Student: How does a nanobody grip a surface where positively charged arginines and lysines lie among greasy and aromatic side chains? That is the problem posed by this helix and its neighbouring loops on 5-formyltetrahydrofolate cyclo-ligase from Bacillota.

The target sequence is: MEKRDFIGKQALRNRYLGYRNSLSAGERKKKSERIWELLKQQEVFQSAQAVLVYMDYRSEVMTTGLVEELLAAGEKKVFAPRVCGMDIRFYEIGSMEDLIVGYQGIREPREDSQKLFSQKEEGEAKCLVLTPGAVFDRERGRMGYGKGFYDRFLAAFPGISSVALAFDCQIAKKIPVEAHDKRPDMIITETGVIGYDE

The starting nanobody is: EVQLVESGGGLVQAGGFLRLSCELRGSTLSDYVMAWFRQAPGKEREFVAGMDRYSFYAEFVKGRFTISRDNAKSTVYLQMSSLKPEDTAIYFCARWPIDVDEEDISRYAYWGRGTQVTVSS

Predicted starting complex, target first:
Amino acid sequence: MEKRDFIGKQALRNRYLGYRNSLSAGERKKKSERIWELLKQQEVFQSAQAVLVYMDYRSEVMTTGLVEELLAAGEKKVFAPRVCGMDIRFYEIGSMEDLIVGYQGIREPREDSQKLFSQKEEGEAKCLVLTPGAVFDRERGRMGYGKGFYDRFLAAFPGISSVALAFDCQIAKKIPVEAHDKRPDMIITETGVIGYDE
Amino acid sequence: EVQLVESGGGLVQAGGFLRLSCELRGSTLSDYVMAWFRQAPGKEREFVAGMDRYSFYAEFVKGRFTISRDNAKSTVYLQMSSLKPEDTAIYFCARWPIDVDEEDISRYAYWGRGTQVTVSS
């Protein structure tokens, strides 16, 4: 039974990544900026005092400009991820210079950073994690790149608010999700918001 | 009825070229995802390449293989280059409707019988 699910997930992931890869750089930038505008309108973002944001890679919704805006505004703590073995860990950054080239050429916080994200140390501060993914559906199902990084992160921090950033072309009719897969609280695309109460 | 007929497999030297063909009988290519999978001895069947109006490739074969189609002949091709012994496998053609976003390919898919590709070192 697992082999059937494995083949189907491979096919679906590769197909939807292919759609995302077909976007030109200009289209991706314009759509990413629209997604940032929609994100900033959300109460979950406006009230967040800490934002944990992936650094965009390949054809993902762009986040570098968003991170630069958040850092320049200085109103929220900004955390960026580093791959650590089988997991991701988020570290607070104060500027883009806090990032170095790391895993697969993605800029990451230094491994020896003392600013590791801890929900305990953030106290009562509201925290928001922005997640990537390969394909999503309108029931907020999320399929990652096959490593489980964000599923394990969300399992470790069950009280954290989560918003996935995706392009419309990554929204499938229905995707396979398992009990251990974690649904983001919200998905934002360039044309709208998919939430649990919609 | 709907039938997928692969051809073009065979024995080839490392670094060589092959073109696999998959003829879809009893239907047209429109409104379907057409794909190639492969299965090496003792390994799981794995996605190689697929297309609808866009082509998409597994990470390990991008750059060496090209998927294409000829709608008039209802035929999909896999042009393989720079072949390695690791590419030795049975290659299967598959088809499923574009509007099926579910993971259950085996439920909706039609599969060919496969064609053997053997790459000698």
């Amino acid at each position: 039974m697992e082999k059937r699910d494995f083949i189907g997930k491979q096919a679906l992931r590769n197909r939807y990544l292919g759609y995302r890869n077909s976007l030109s750089a200009g289209e991706r930038k314009k759509k990413s900026e629209r997604i940032w505008e929609l994100l900033k309108q959300q109460e979950v973002f406006q009230s967040a005092q800490a934002v944990l944001v992936y650094m965009d890679y390949r054809s993902e919704v762009m986040t570098t400009g968003l991170v630069e805006e958040l850092l320049a505004a200085g109103e929220k703590k900004v955390f960026a991820p580093r791959v650590c073995g089988m997991d991701i860990r988020f570290y607070e950054i104060g500027s883009m210079e806090d990032l170095i080239v790391g895993y697969q050429g993605i800029r990451e916080p230094r491994e020896d950073s003392q600013k590791l994200f801890s929900q305990k140390e953030e106290g009562e501060a509201k925290c928001l994690v922005l997640t990537p993914g390969a394909v999503f559906d309108r029931e907020r199902g999320r399929m990652g790149y096959g490593k489980g990084f964000y599923d394990r992160f969300l399992a470790a921090f069950p009280g954290i608010s989560s918003v996935a950033l995706a392009f419309d072309c990554q929204i499938a009719k229905k995707i396979p999700v398992e009990a251990h897969d974690k649904r983001p609280d919200m998905i934002i695309t360039e044309t709208g918001v998919i939430g649990y109460d919609e | 009825e709907v039938q997928l007929v692969e051809s073009g497999g065979g024995l080839v030297q490392a670094g060589g070229f092959l073109r696999l063909s998959c003829e879809l009988r009893g239907s047209t290519l429109s409104d379907y995802v057409m794909a190639w999978f492969r299965q090496a001895p003792g390994k799981e069947r794995e996605f190689v390449a697929g297309m609808d109006r866009y082509s998409f490739y597994a990470e390990f074969v991008k750059g060496r293989f090209t998927i294409s189609r000829d709608n008039a002949k209802s035929t999909v091709y896999l042009q393989m280059s720079s072949l390695k012994p690791e590419d030795t496998a049975i290659y299967f053609c598959a088809r499923w409707p574009i509007d099926v976003d579910e993971e259950d390919i085996s439920r909706y898919a039609y599969w060919g019988r496969g064609t053997q590709v053997t790459v000698s070192s």

Tutor: All structures and effects here are predicted, and none comes from a binding measurement. Residues are numbered sequentially along each chain, with no antibody scheme. Every change is in the binder, and each variant is compared with the parent sequence, the best design so far.

Student: Weaker or stronger: the binder with p.Glu59Gln and p.Asp101Glu?

Tutor: Weaker, by prediction. Neutral Gln59 loses the salt bridge to target Arg58. In CDR3, Asp101 pairs with target Arg15 and hydrogen-bonds to Tyr16 and the Lys173 backbone, whereas the longer Glu101 only rests against Lys173. Either loss could be responsible.

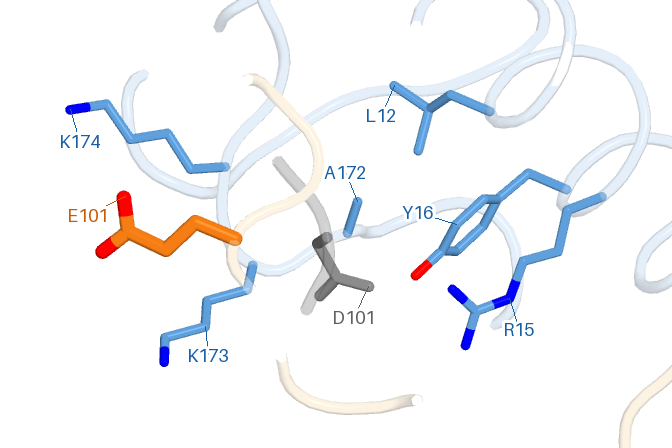
Position 101 in p.Asp101Glu, with the old side chain gray, the new one orange, and target residues including Arg15, Tyr16 and Lys173 blue. These views use one predicted model apiece and draw its polar contacts as dashes; the discussion ignores those that don't recur across predictions.

Student: How would you describe the impact of p.Asp52His and p.Asp101Ser on binding?

Tutor: Strongly negative, most likely, and no reliable pose emerges. Both aspartates form salt bridges with target Arg15 in the parent sequence, so removing them together plausibly leaves that charge without a partner.

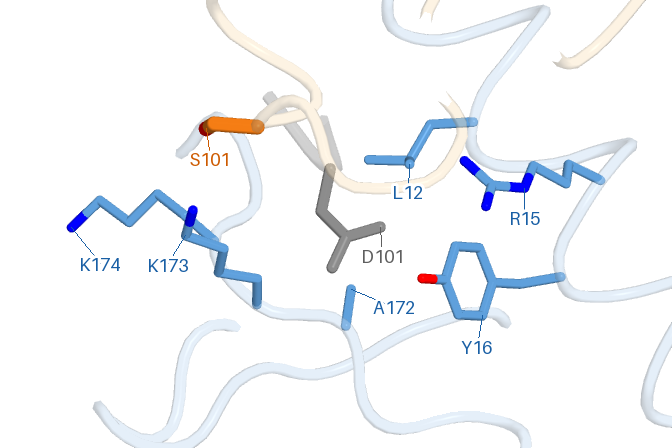
The p.Asp101Ser change, overlaid on the parent pose near target Arg15, Tyr16 and Lys173.

Student: Do p.Tyr54Lys and p.Tyr108Asn reduce binding to the target?

Tutor: No, predicted binding holds. In CDR2, Tyr54 lies against target Tyr19 and Ser22, while Lys54 only grazes Ser22. Position 108 has no stable contact either way. Neither ring seems essential, but without a gain the parent sequence stays.

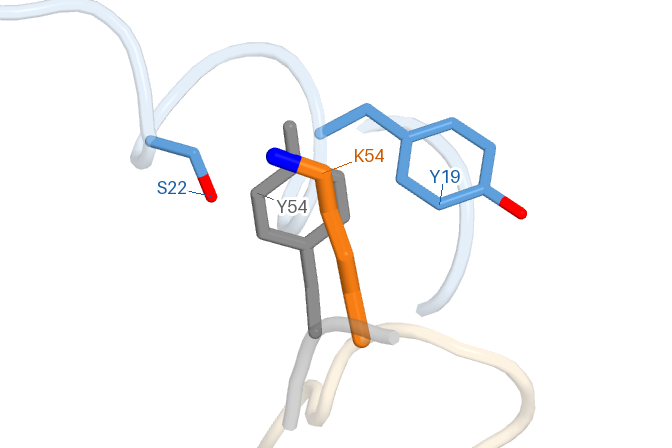
The p.Tyr54Lys change beside target Tyr19 and Ser22.

Student: Weaker or stronger with p.Asp52Asn and p.Glu103Asn?

Tutor: Much weaker in the prediction, with no dependable pose. Asp52 pairs with target Arg15 and hydrogen-bonds to Tyr19; asparagine keeps its shape but lacks its charge. I suspect that loss, although Glu103, which touches target Pro176, changes too.

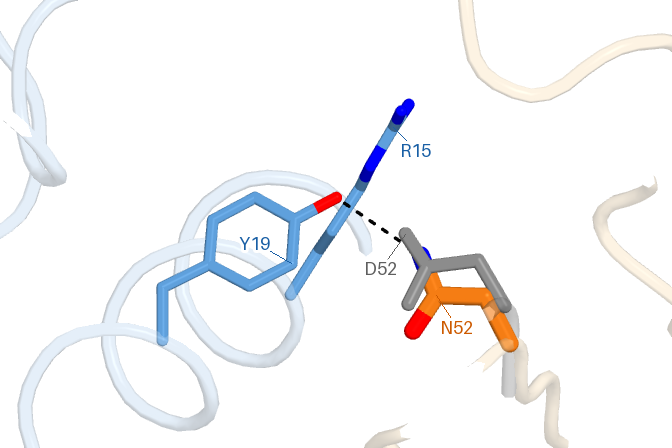
The p.Asp52Asn change beside target Arg15 and Tyr19.

Student: What is the impact of p.Tyr54Val?

Tutor: Positive, most likely, and this becomes the parent sequence. Valine still sits against target Tyr19 but gives up Ser22. Binder Glu102 gains target Pro176, while Asp101 loses its bonds to Arg15 and Tyr16. A compact nonpolar group may suit the Tyr19 ring, but the contacts don't clearly explain the gain.

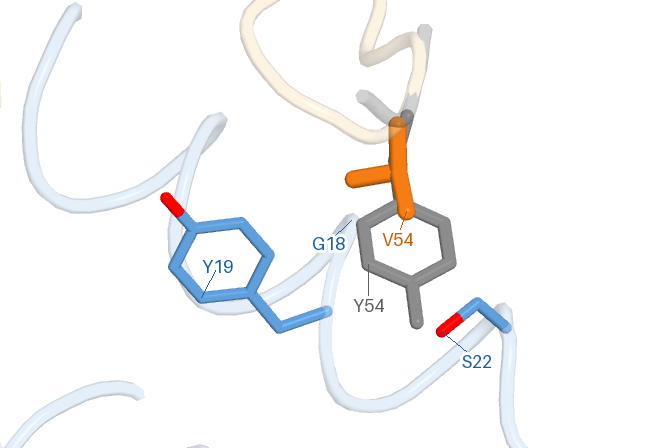
The p.Tyr54Val change near target Gly18, Tyr19 and Ser22.

Student: Do p.Val33Leu and p.Val54Pro reduce binding?

Tutor: Yes, predicted binding falls sharply. Leu33 in CDR1 still meets target Arg15, and Pro54 touches Tyr19 and Ser22. However, binder Asp52 stops packing against Tyr19, and Ile98 loses its backbone hydrogen bond to Arg15. Leucine's bulk or proline's rigidity may disturb these neighbours.

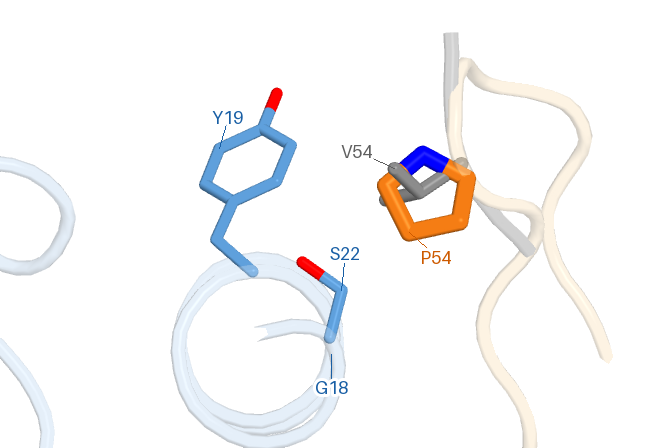
The p.Val54Pro change near target Gly18, Tyr19 and Ser22.

Student: Weaker or stronger with p.Ile98Lys and p.Ser106Asp?

Tutor: Stronger, as modelled, so both are carried forward. Lys98 loses the backbone bond to target Arg15. Asp106 trades serine's contact with target Arg4 for a hydrogen bond to the Gly8 backbone, despite the like charge of Asp5 nearby. Binder Asp99 and Glu102 gain hydrogen bonds to target Lys173 and Tyr16, respectively. CDR3 seems better seated, though neither change can claim that alone.

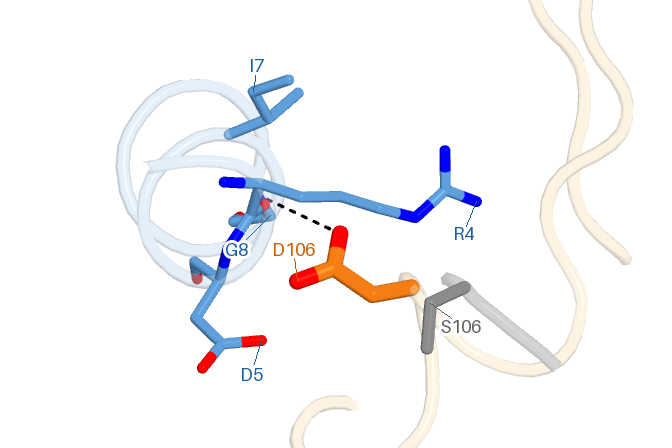
The p.Ser106Asp change among target Arg4, Asp5, Ile7 and Gly8.

Student: How would you describe the impact of p.Trp96Leu and p.Glu103Asp?

Tutor: Strongly negative, most likely, with a shifted pose. Trp96 covers target Ala11, which leucine hardly reaches. Glu103 lies along target Lys174 and Pro176, with a backbone bond to Lys174, while Asp103 has no lasting contact. The new bonds from binder Asp99 and Glu102 also go. Both replacements are smaller and may leave the loop unsupported.

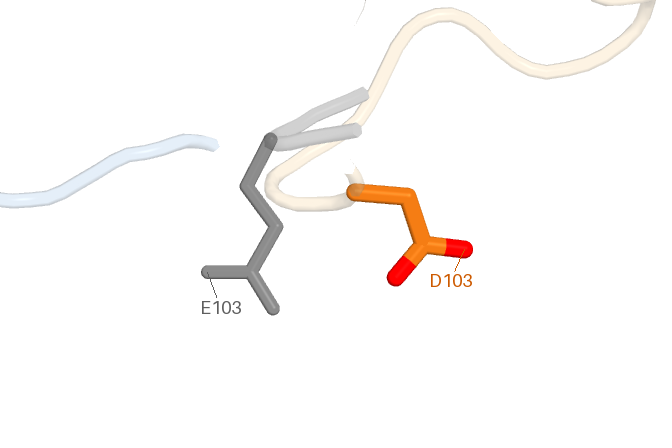
The p.Glu103Asp change, with the old binder overlaid on the new pose and no target residue close enough to draw.

Student: Do p.Asp99Thr and p.Glu103Tyr reduce binding?

Tutor: No, binding is expected to hold, and the parent sequence stays. Thr99 loses the backbone bond to target Lys173, and Tyr103 leaves Lys174 to lie against Ile175 and Pro176. Binder Asp101 and Glu102 lose polar contacts too. The ring's nonpolar packing may compensate.

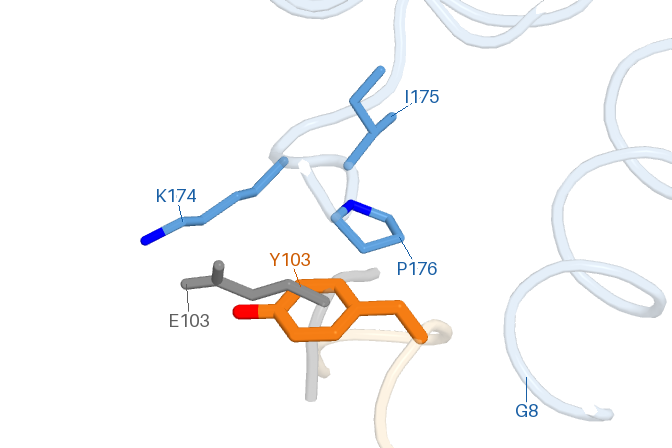
The p.Glu103Tyr change near target Lys174, Ile175 and Pro176.

Student: Weaker or stronger with p.Lys98Asp and p.Asp101Tyr?

Tutor: Weaker, the prediction says. Lys98 only brushes target Arg15, but Asp101 by now pairs with Lys173 and touches Lys174. Neither replacement keeps a stable contact, and binder Asp52 loses its salt bridge to Arg15. An acid at 98 evidently doesn't make up for these losses.

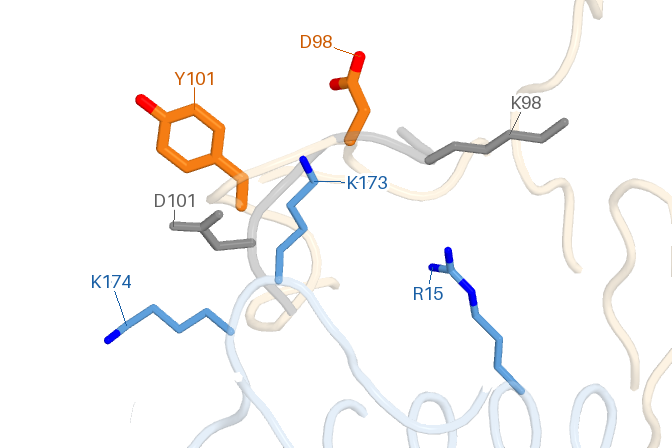
The p.Asp101Tyr and p.Lys98Asp changes near target Arg15, Lys173 and Lys174.

Student: What is the impact of p.Val100Ile and p.Asp104Lys?

Tutor: Positive, most likely, and both join the parent sequence. Position 100 just grazes target Lys173 before and after, and 104 makes no consistent contact. Binder Ile105 and Asp106 newly meet target Phe6, so the effect may come indirectly through the shape of CDR3.

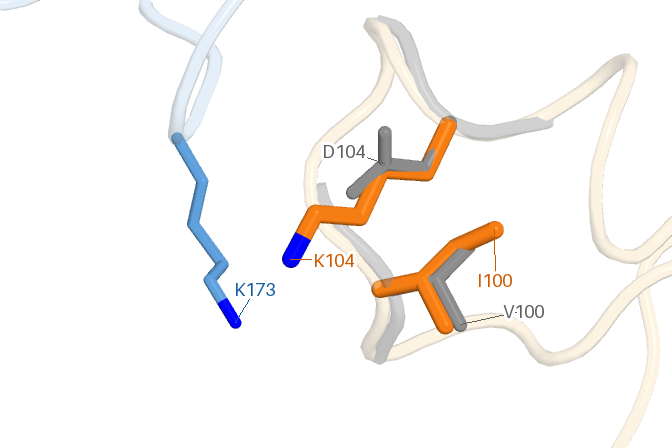
The p.Val100Ile and p.Asp104Lys changes, with target Lys173.

Student: Do p.Val54Asp and p.Ala58Gly reduce binding?

Tutor: Yes, the predicted drop is large. Asp54 barely reaches target Tyr19, and binder Arg53 loses that ring too, while Val33 leaves Arg15. Binder position 58 only skims target Asn14 either way. A carboxylate may be a poor partner for the ring, or glycine may loosen CDR2.

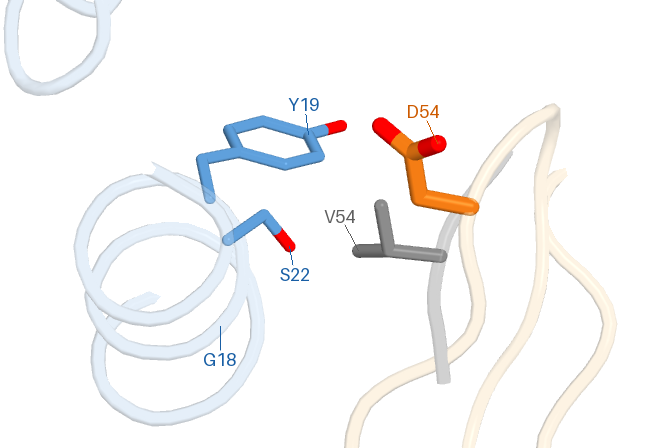
The p.Val54Asp change near target Gly18, Tyr19 and Ser22.

Student: Weaker or stronger with p.Val54Tyr and p.Phe56Met?

Tutor: Far weaker by prediction, without a trustworthy pose. The starting design accommodates Tyr54, so suspicion falls on losing Phe56. Its flat ring lies against target Asn14 and Arg15, a fit that flexible methionine may not reproduce. That change isn't isolated, though.

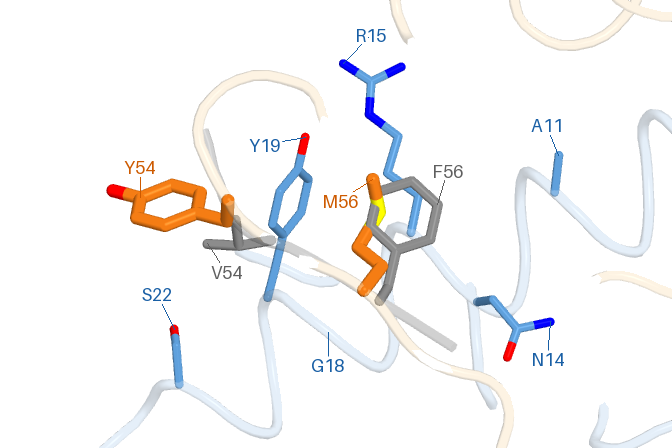
The p.Phe56Met and p.Val54Tyr changes along target Asn14, Arg15, Tyr19 and Ser22.

Student: How would you describe the impact of p.Tyr57Leu and p.Asp106Gln?

Tutor: Negative, most likely. Position 57 scarcely touches target Asn14 in either form. Asp106 now nestles against target Phe6 and Ile7 and hydrogen-bonds to the backbone of Ile7 and Gly8. The longer, neutral glutamine only brushes them, making it the likelier cause.

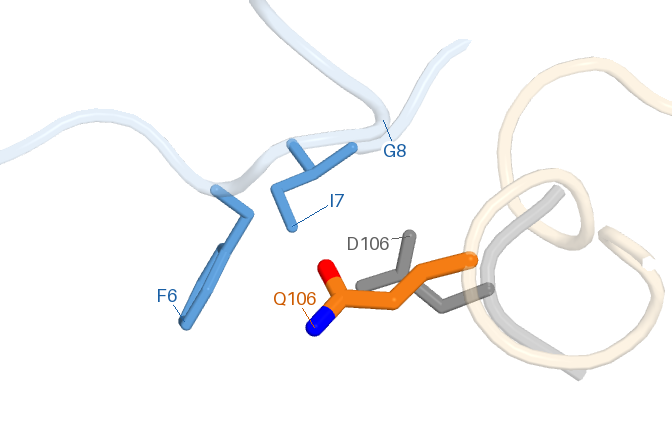
The p.Asp106Gln change beside target Phe6, Ile7 and Gly8.

Student: Does p.Glu102Asp reduce binding?

Tutor: Yes, it reduces predicted binding. Glu102 touches target Leu12, Tyr16 and Ala172, and hydrogen-bonds to Tyr16 and the backbone of Lys173 and Lys174. Aspartate keeps Leu12 and the backbone-to-backbone bond with Lys174, and gains a salt bridge to Arg15, but loses the rest. The charge is unchanged, so reach appears to matter.

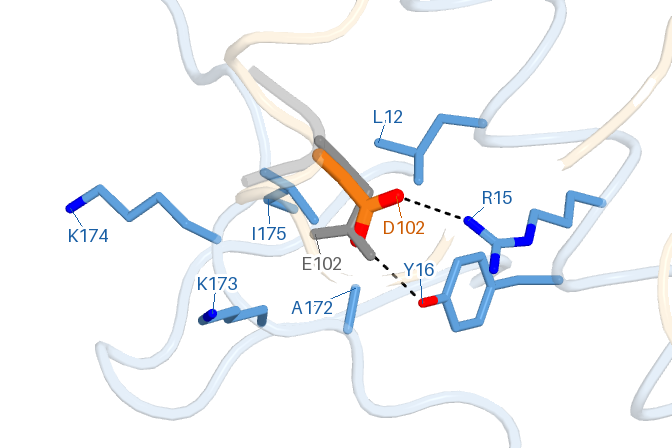
The p.Glu102Asp change among target Leu12, Arg15, Tyr16, Ala172, Lys173 and Lys174.

Student: Weaker or stronger with p.Asp101Leu?

Tutor: Much weaker, as computed. Leucine touches target Lys173 and Lys174 but cannot form the salt bridge to Lys173. The pose shifts, and the binder's framework Phe47 stops packing against target Gln10 and Asn14. This lone change suggests that the carboxylate helps position the whole binder.

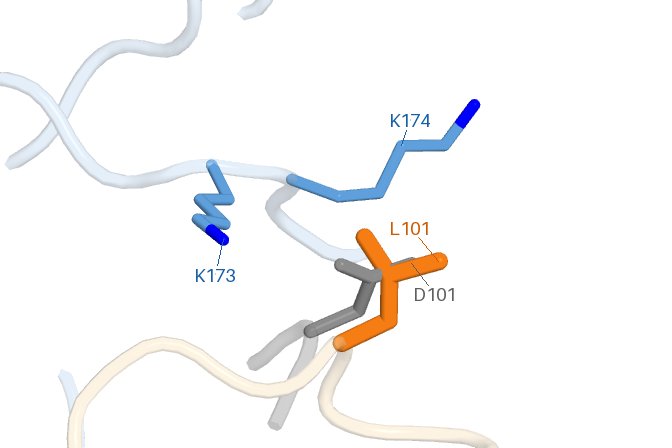
The p.Asp101Leu change beside target Lys173 and Lys174.

Student: What is the impact of p.Arg53Lys and p.Asp106Ser?

Tutor: Negative, most likely. Lys53 keeps the contact with target Tyr19. Ser106 turns to target Arg4 and bonds to its backbone, abandoning Phe6, Ile7 and Gly8. That looks like the costlier change, though the two come together.

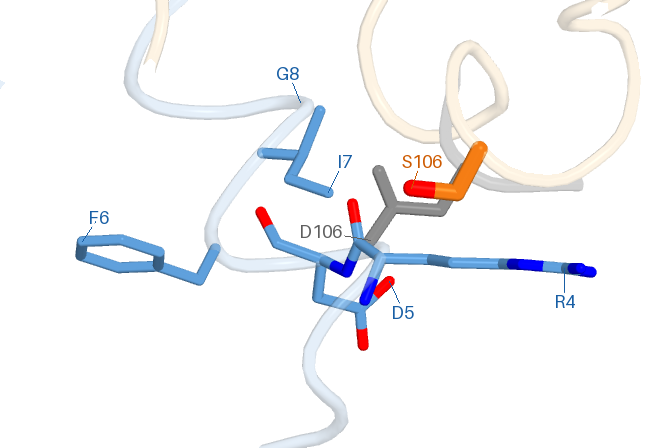
The p.Asp106Ser change near target Arg4, Phe6, Ile7 and Gly8.

Student: Does p.Asp106Lys reduce binding?

Tutor: Yes, predicted binding drops. Lysine finds no steady partner, even with target Asp5 nearby, and binder Ile105 loses Phe6. Backbone NH groups, as on target Ile7 and Gly8, welcome a carboxylate but cannot bond with a lysine amine, which probably explains the preference.

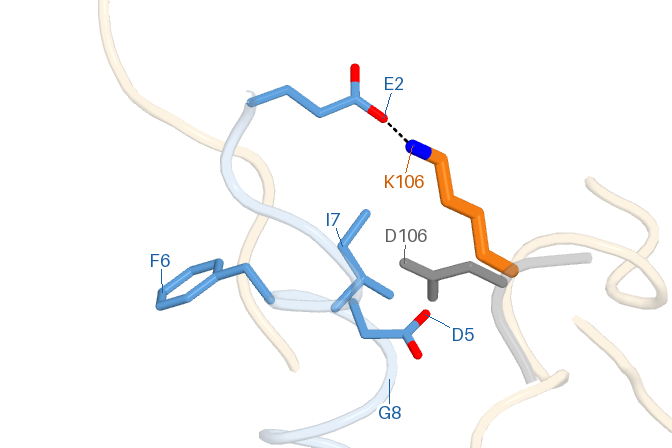
The p.Asp106Lys change near target Asp5, Phe6, Ile7 and Gly8.

Student: Which design is best overall?

Tutor: The one carrying p.Tyr54Val, p.Ile98Lys, p.Val100Ile, p.Asp104Lys and p.Ser106Asp. It is predicted to bind far better than the start, with a confidently modelled interface.

Its sequence is: EVQLVESGGGLVQAGGFLRLSCELRGSTLSDYVMAWFRQAPGKEREFVAGMDRVSFYAEFVKGRFTISRDNAKSTVYLQMSSLKPEDTAIYFCARWPKDIDEEKIDRYAYWGRGTQVTVSS

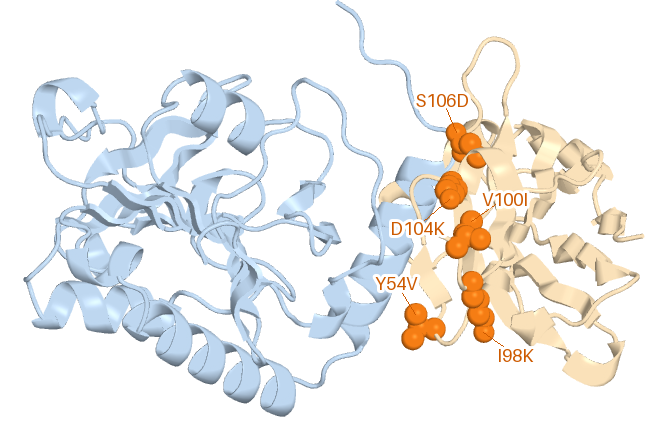
The whole final complex, with the target pale blue, the binder pale orange, and side chains that differ from the start as orange spheres.

Student: So what does this target want from a binder?

Tutor: The predictions favor acids of the right length in the right places. Single changes support Asp101 against target Lys173, Glu102 reaching Tyr16 and the Lys173–Lys174 backbone, and Asp106 at the Ile7–Gly8 backbone. Paired changes suggest keeping Asp52 for target Arg15 and Tyr19, and less firmly Glu59 for Arg58.

Around these, they favor compact Val54 against target Tyr19 and, from paired changes, aromatic Phe56 over Asn14 and Arg15 and Trp96 over Ala11. Framework Phe37, Phe47 and Trp111 also pack against the target but are never varied.

The predictions argue against neutralizing the key acids, shortening Glu102 or reversing the charge at 106, and more tentatively against proline or aspartate at 54. An extra salt bridge is not expected to help if it costs a well-fitted set of hydrogen bonds.